The target, a DUF3168 domain-containing protein from Thermorudis: MTLSSDDLIVEAVWSRLAADSMLASLMGGRARQYHEWAEPDAPFPYLVHRFRSAPAPTPGMRLGTYVIDIWDHAPTAARLAAIQRRLTELLDLAYLELPELGIVRFWNERWEPVPQDEKNIWRRTSEWGVRYASKRELTAIVTRGG

The starting design, a 92-residue minibinder: SKNWEKALKTMEQQLEEIKGLLEKLKKTKDLKEKLKIVDQLLTVILKFMLTIPMEEEVKDDPRFQKIMKEFQPLFKEFVKLFNETKAEEAAQ

Predicted structure:
Amino acid sequence: MTLSSDDLIVEAVWSRLAADSMLASLMGGRARQYHEWAEPDAPFPYLVHRFRSAPAPTPGMRLGTYVIDIWDHAPTAARLAAIQRRLTELLDLAYLELPELGIVRFWNERWEPVPQDEKNIWRRTSEWGVRYASKRELTAIVTRGG
Amino acid sequence: SKNWEKALKTMEQQLEEIKGLLEKLKKTKDLKEKLKIVDQLLTVILKFMLTIPMEEEVKDDPRFQKIMKEFQPLFKEFVKLFNETKAEEAAQ
Repeated sequence: MTLSSDDLIVEAVWSRLAADSMLASLMGGRARQYHEWAEPDAPFPYLVHRFRSAPAPTPGMRLGTYVIDIWDHAPTAARLAAIQRRLTELLDLAYLELPELGIVRFWNERWEPVPQDEKNIWRRTSEWGVRYASKRELTAIVTRGG
Repeated sequence: SKNWEKALKTMEQQLEEIKGLLEKLKKTKDLKEKLKIVDQLLTVILKFMLTIPMEEEVKDDPRFQKIMKEFQPLFKEFVKLFNETKAEEAAQ
């Protein structure tokens, strides 16, 4: 693997969100996305991605936590809530097939509003459980078992 | 408990897909088609394994126990057919 598993997973989630026309429409034409942190004058609304892998209890299977923040500036949280609903539809219980990594499964762990001092700025944080494994590893197990 | 009920429903659907693919594989003569079915089985079986809930209490759930009992012989049959198909491929 020339890229890390973390990088491939971020790219896959990013691409899935970027390709969704409904999310693009909700976000003013395209899903504005940033990795780790947004630029200082990022136009609202936007998403910020973070991913951390964690040790897995089972050999050959990997775990992680994916975090997406939704940021918006609007008179109410209505647009942010619509974006939240669409992200849940796209990622919860989803399988992403990555040709050289394997299959990645997502599930929502929680949504949490994050209070902001500035009027009409809204932020919500989502945490997603991530679990992934490779076809190559499964093939090795199956070949040894036979 | 309710957090993993959707996972169990998904796993039941995956079991039916695995059964269907295994029956199709057994009826297929063409090696190239067999290899495609084997790849489809690998994908569904991997998805099934990734769907297994990690919550400790699920092990005592009768629905989960039934799913896992049903999966075991399907996986054994898959291992047999996978290795037979790979042996056929090597002989070409």

The site spans target strands bearing Tyr95, Glu97, Ile103, Arg105 and Arg131, and a target helix bearing Lys135, Leu138 and Val142. The binder meets it mainly with helix 2, the following loop and helix 4. All structures and binding outcomes here are computed, not measured. Each round alters the working design, the best so far; changed residues are always the binder's, and their contact partners the target's.

Problem: How does the Asp39Phe, Leu42Ser, Asn83His variant bind compared with the starting design?

Solution: It is predicted to bind more weakly. On helix 2, Phe39 rests against Lys135 but cannot form aspartate's salt bridge, and little Ser42 hardly reaches Leu138, which leucine covered. Those losses probably outweigh a new hydrogen bond from His83, on helix 4, to the Val142 backbone.

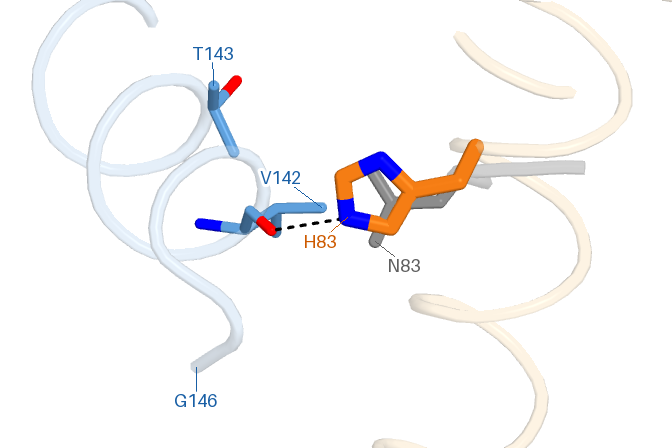
Asn83His near target Val142, Thr143 and Gly146, with the old side chain gray, the new one orange and target residues blue. Throughout, dashed lines are the polar contacts of just the one model drawn; only those that persist from model to model count as bonds in the text.

Problem: Does the Leu50Gln, Phe78Leu variant retain, exceed or fall short of the working design's binding?

Solution: It falls far short in the prediction, with no reliable placement on the target. Leu50, on helix 2, nestled among Met61, Ile103, Arg105 and Arg131 through Ala133, while Phe78, on helix 4, lay against Val142. Losing hydrophobic surface at both spots is a plausible cause.

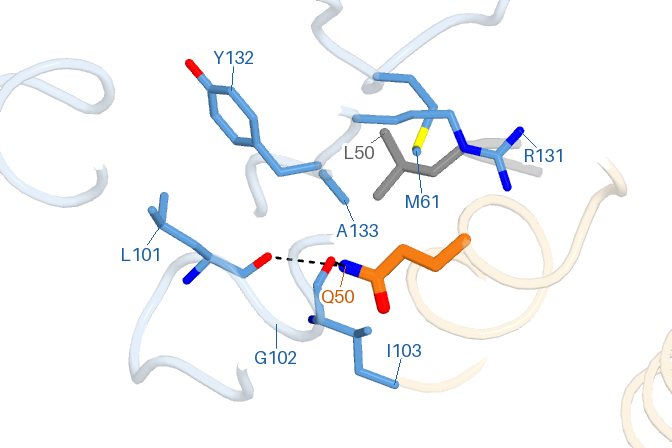
Leu50Gln with target Met61, Ile103, Tyr132 and Ala133.

Problem: Is it true that the Gln14Phe, Leu46Trp, Leu50Gln variant outperforms the working design?

Solution: No; predicted binding is on par, so the working design stands. The interface rearranges. Trp46 leaves leucine's contacts with Ile103 and Leu138 for Glu100 through Gly102, and Gln50 hydrogen-bonds to the Ile103 backbone. Position 14, on helix 1, loses Tyr95, and the salt bridges to Lys135 and Glu97 disappear. New contacts, including some with Thr58 and Pro59, apparently compensate.

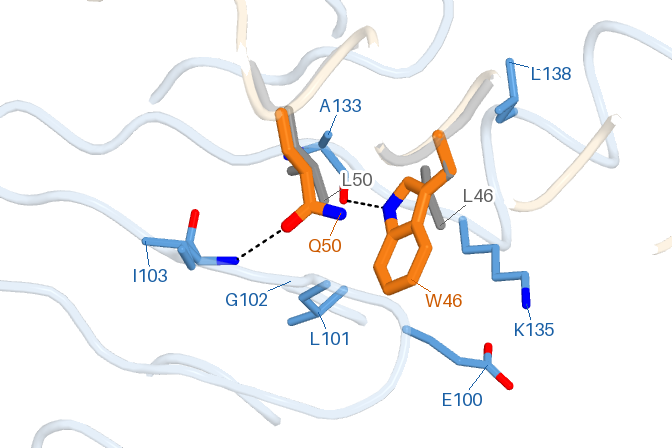
Leu46Trp and Leu50Gln near target Leu101, Ile103 and Ala133, with the old binder laid onto the new pose.

Problem: Lys47Arg, Phe75Leu and Phe82Glu: keep or toss?

Solution: Toss; predicted binding worsens sharply, and no trustworthy complex emerges. Arginine preserves the charge that paired Lys47 with Glu97. The likelier trouble is on helix 4, where two rings that covered Val142 give way to a smaller side chain and a charged one.

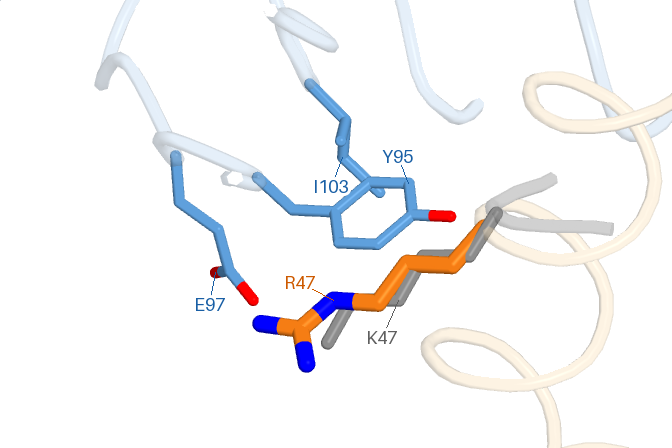
Lys47Arg with target Tyr95, Glu97 and Ile103.

Problem: How does binding with Lys6Glu and Leu46Arg compare with the working design's?

Solution: It is predicted to be much weaker, with the binder's placement uncertain. Lys6 only grazed Leu93, whereas Leu46 sat between Ile103 and Leu138. Arginine would bring a positive charge into that greasy spot, beside the target's Lys135, making it the stronger suspect.

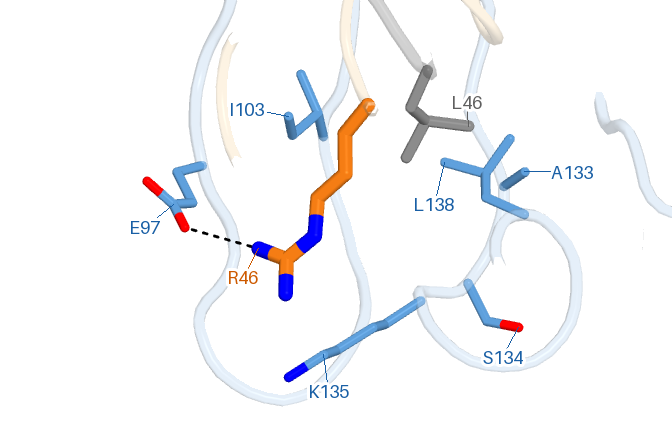
Leu46Arg with target Ile103, Lys135 and Leu138.

Problem: Does the Ala7Asp, Gln14Phe, Met49Gln variant match, exceed or fall short of the working design?

Solution: Its predicted binding exceeds it, and this becomes the working design. On helix 1, Asp7 forms a salt bridge with Arg105 where alanine had no lasting contact, and Phe14 trades a hydrogen bond to Tyr95 for packing against its ring. Gln49 stays peripheral, as methionine was. The helix 1 contacts may explain the gain, though neither is tested alone.

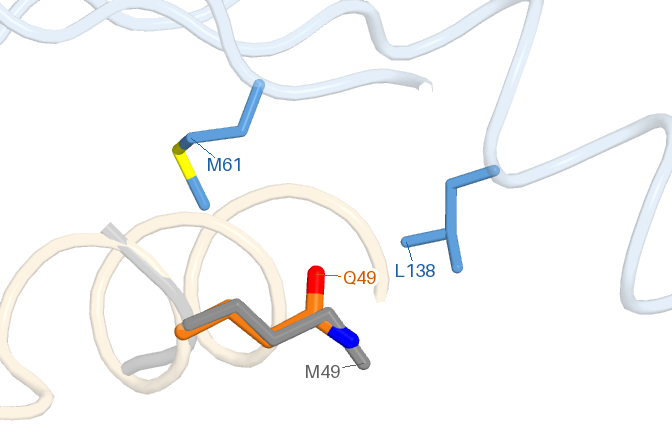
Met49Gln with target Met61 and Leu138.

Problem: Would Leu46Asp, Lys47Ser and Leu50Val together outperform the working design?

Solution: No; the variant is predicted to do far worse and finds no dependable pose. Aspartate puts a charge where leucine met Ile103 and Leu138, serine cannot form a salt bridge with Glu97, and valine shortens the reach toward Met61 and Tyr132. Any of these could undermine helix 2.

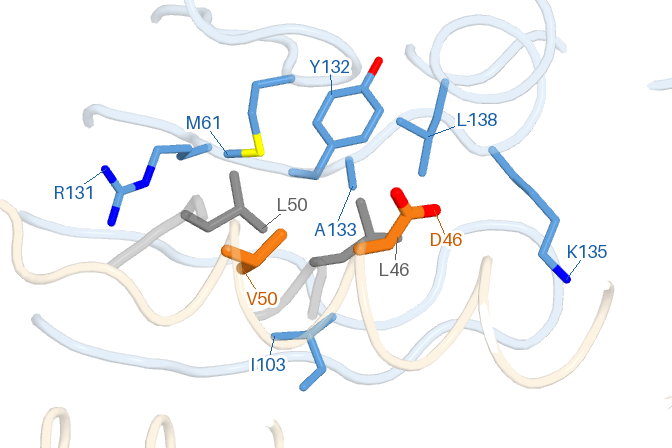
Leu50Val and Leu46Asp with target Met61, Ile103, Tyr132 and Leu138.

Problem: Lys6Ile and Asn83Gln: keep or toss?

Solution: Keep; predicted binding improves, and both changes join the working design. Ile6 makes no lasting target contact. In the working design Asn83 hydrogen-bonded to the Val142 backbone; glutamine, one carbon longer, reaches the backbones of both Val142 and Thr143. That extra bond is the visible explanation, although Ile6 could help indirectly.

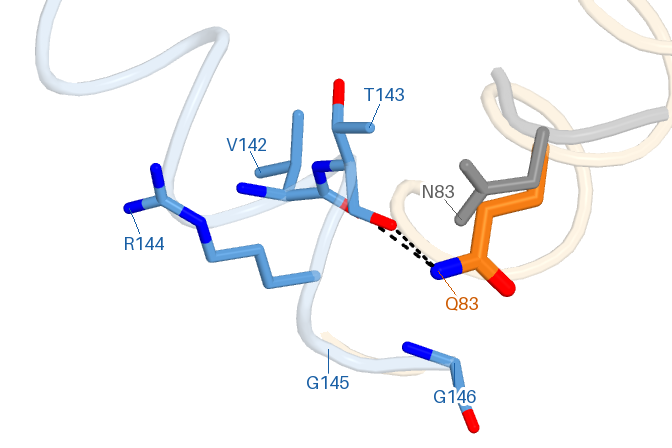
Asn83Gln with target Val142, Thr143 and Arg144.

Problem: How does the Asp39Tyr, Thr43Arg, Met54Trp variant bind relative to the working design?

Solution: Much more weakly, by prediction. Tyr39 gives up the Lys135 salt bridge, and Arg43 exchanges packing on Ile103 for a bridge to Glu97. In the loop, Trp54 gains Pro57 and Met61 but loses Trp107, against which the flexible methionine fitted. The new contacts seem poor substitutes.

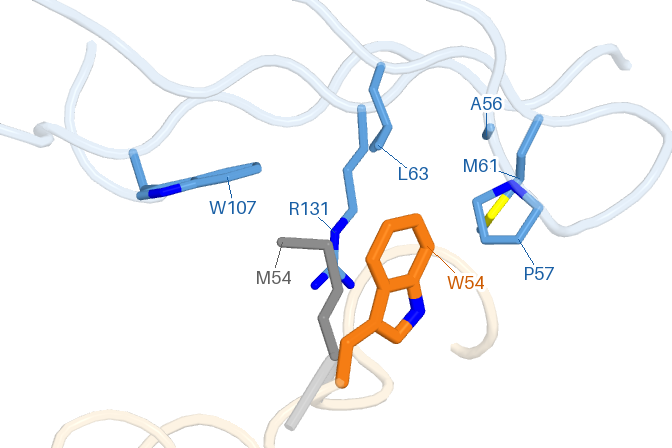
Met54Trp with target Pro57, Met61, Leu63 and Trp107.

Problem: With Phe14Tyr, Ile45Met and Phe75Ile, is the working design's binding retained, exceeded or reduced?

Solution: It is predicted to be greatly reduced. Tyr14 still lies against Tyr95, but Met45 only brushes Leu138, where isoleucine packed, and Ile75 loses the ring's contacts with Leu138 and Val142. Hydrophobic character alone seems insufficient without the shape to reach the target helix.

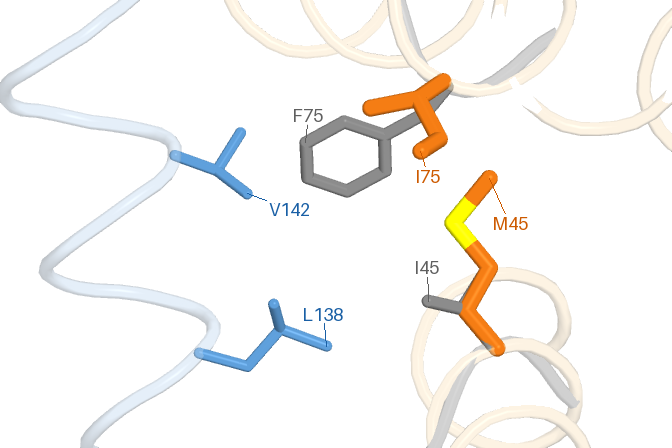
Phe75Ile and Ile45Met with target Leu138 and Val142.

Problem: Does the Leu46Met, Thr51Trp, Phe78Met variant outperform the working design?

Solution: No; it is predicted to underperform badly. Met46 keeps most of leucine's neighbors and Met78 still meets Val142. Trp51 replaces threonine's hydrogen bond to Tyr95 with packing on Tyr95 and Arg105. Meanwhile, the binder's Phe14 loses Tyr95 and its Met54 loses Trp107, suggesting that the bulky ring crowds neighboring contacts.

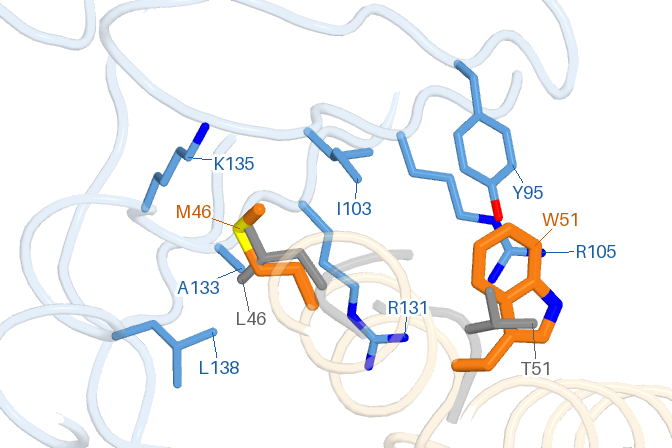
Leu46Met and Thr51Trp with target Tyr95, Ile103, Arg105 and Leu138.

Problem: Thr43Phe, Gln49Trp and Phe82Trp: keep or toss?

Solution: Toss; predicted binding worsens. Each ring adds contacts: Phe43 with Glu97, Gly102 and Lys135, Trp49 with Leu138 and Ile141, and Trp82 with Thr139. However, the binder's Gln83 loses its hydrogen bond to Thr143. Beyond that loss, the contacts do not explain the decline.

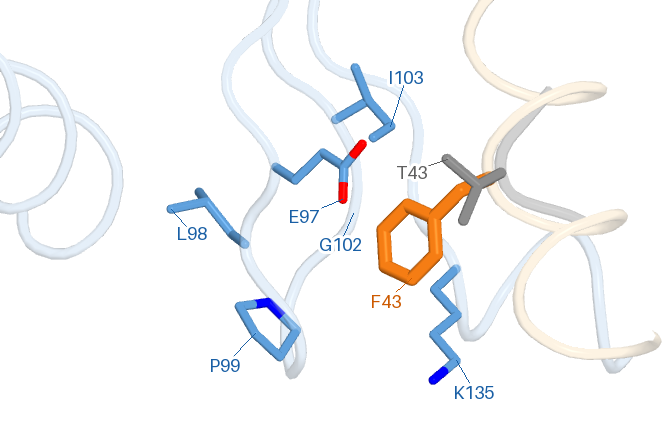
Thr43Phe with target Glu97, Gly102, Ile103 and Lys135.

Problem: How do Phe14Gln, Gln49Met and Gln83Lys together affect binding compared with the working design?

Solution: They are predicted to weaken it. The first two restore starting residues, with Gln14 hydrogen-bonding to Tyr95 and Met49 resting on Leu138. Lys83 loses both of glutamine's backbone bonds, and the binder's Ile45 and Phe75 slip off Leu138. This fits a role for Gln83 without isolating it.

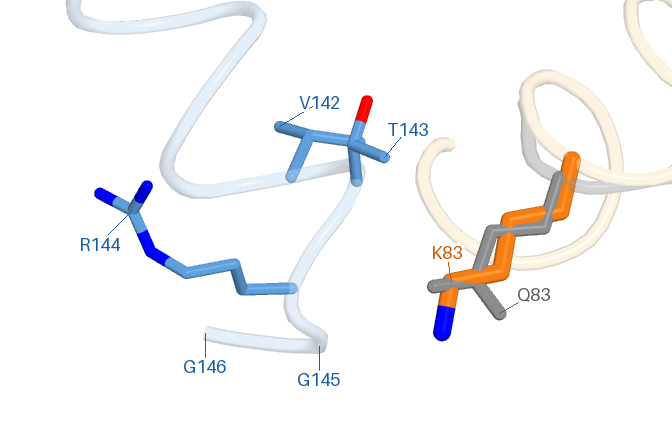
Gln83Lys with target Val142, Thr143 and Gly145.

Problem: Does the Asp7His, Ile52Phe, Phe82Leu variant equal, exceed or fall short of the working design?

Solution: Its predicted binding falls far short. His7 offers Arg105 a hydrogen bond in place of a salt bridge, and Leu82 keeps Val142 but loses Thr143. Phe52 preserves the loop's backbone bond to Arg131. Packing on Leu138, Ser134 and Trp107 also thins, so several losses may add up.

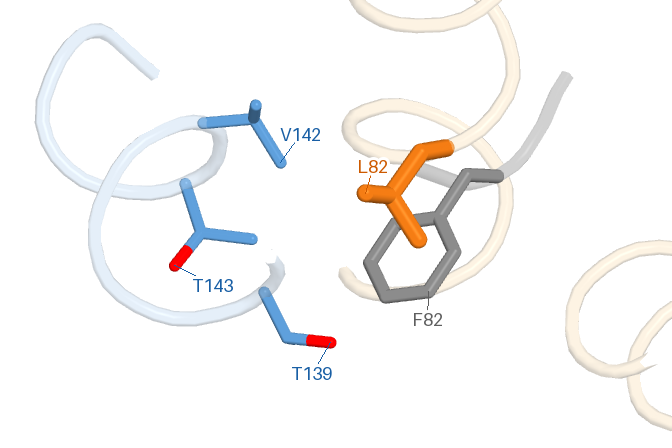
Phe82Leu with target Thr139, Val142 and Thr143.

Problem: Is the Thr43Lys, Leu46Gln, Lys47Ile variant a stronger binder than the working design?

Solution: No; it is predicted to be far weaker. The salt bridge to Glu97 moves from position 47 to Lys43, while Ile47 packs on Tyr95 and Ile103. Gln46 hydrogen-bonds to the backbones of Ala133 and Ser134 but loses Ile103. These polar contacts apparently cannot replace the original fit.

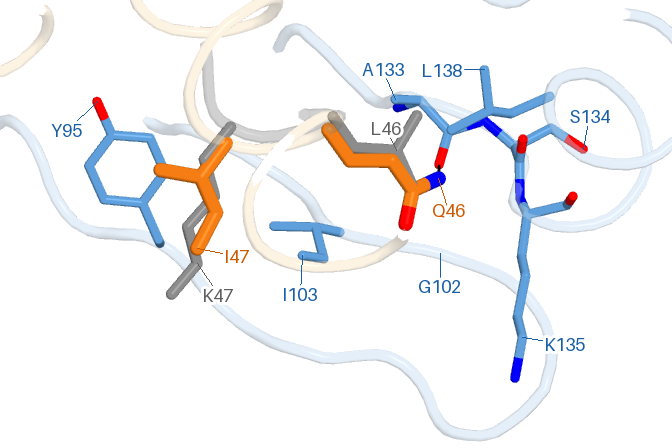
Leu46Gln and Lys47Ile with target Tyr95, Ile103, Ala133 and Ser134.

Problem: Phe14Leu, Leu46Phe and Lys47Tyr: keep or toss?

Solution: Toss; predicted binding drops steeply. Leu14 no longer holds Tyr95, Phe46 loses Leu138, and Tyr47 gives up both Tyr95 and the Glu97 salt bridge. The binder's Thr51 also loses its hydrogen bond to Tyr95. Abandoning that tyrosine from three sides is probably costly.

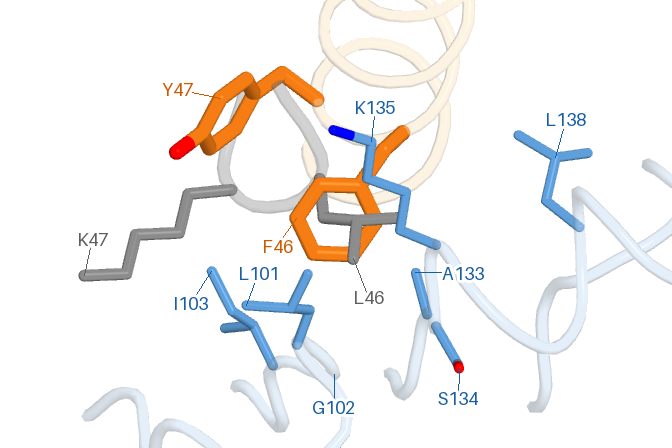
Leu46Phe and Lys47Tyr with target Ile103, Ala133, Lys135 and Leu138.

Problem: How does the Leu46Ile, Met54Ile, Phe82Ser variant bind compared with the working design?

Solution: It is predicted to bind far more weakly. Isoleucine branches closer to the backbone, and here it misses Ala133 and Ser134 at position 46, and Leu63 and Trp107 at position 54. Ser82 scarcely reaches Val142, and the binder's Phe75 comes off the target helix too. Reduced reach is the likely common cause.

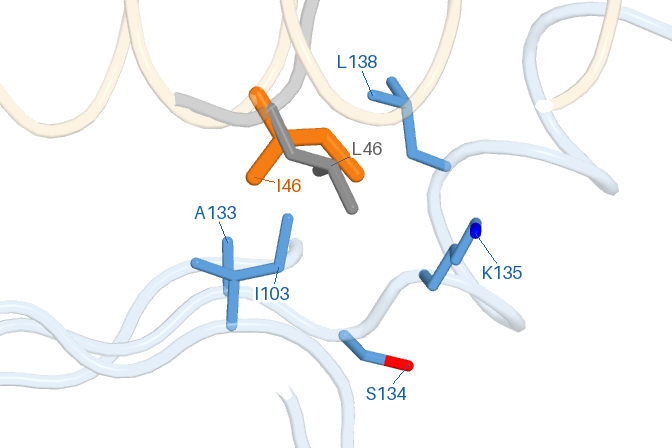
Leu46Ile with target Ile103, Ala133, Ser134 and Leu138.

Problem: Does the Leu42Tyr, Leu50Gln variant retain, exceed or fall short of the working design's binding?

Solution: It falls far short in the prediction, with no credible pose. Tyrosine may be too bulky for leucine's place against Lys135 and Leu138, and glutamine makes a largely hydrophobic contact polar. Gln50 has been tolerated only alongside Trp46 and Phe14, in a rearranged interface.

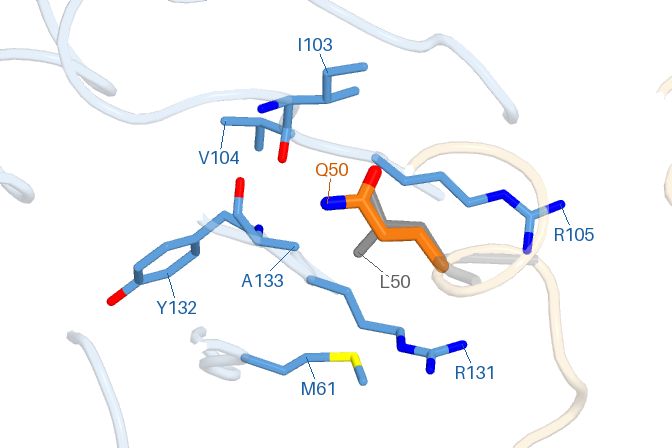
Leu50Gln near target Met61, Ile103 and Tyr132, with the variant laid onto the earlier design's pose.

The best design carries Lys6Ile, Ala7Asp, Gln14Phe, Met49Gln and Asn83Gln. It has a confidently modelled interface and is predicted to bind far better than the start.

Its sequence: SKNWEIDLKTMEQFLEEIKGLLEKLKKTKDLKEKLKIVDQLLTVILKFQLTIPMEEEVKDDPRFQKIMKEFQPLFKEFVKLFQETKAEEAAQ

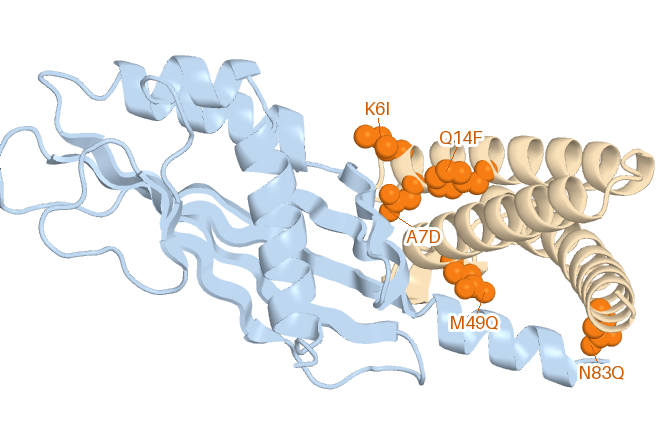
The final complex, with the target pale blue, the binder pale orange and side chains that differ from the start as orange spheres.

Because the changes came in groups, individual preferences remain inferences. In this pose, the predictions favor leucines at binder positions 46 and 50, against the target's Ile103, Ala133 and their neighbors, with Met54 reaching Leu63 and Trp107. For the target helix, they favor the binder's Leu42 and Ile45 on Leu138, phenylalanines at 75, 78 and 82 around Val142, and Gln83 bonding to the backbone.

Around this core, they favor three charge pairs: binder Asp7 with target Arg105, Asp39 with Lys135, and Lys47 with Glu97. The target's Tyr95 suits a ring at position 14 and a small hydrogen-bonding threonine at 51. The predictions argue against charges at 46, shorter side chains in the hydrophobic patches, broken salt bridges, and extra bulk that adds contacts while displacing existing ones.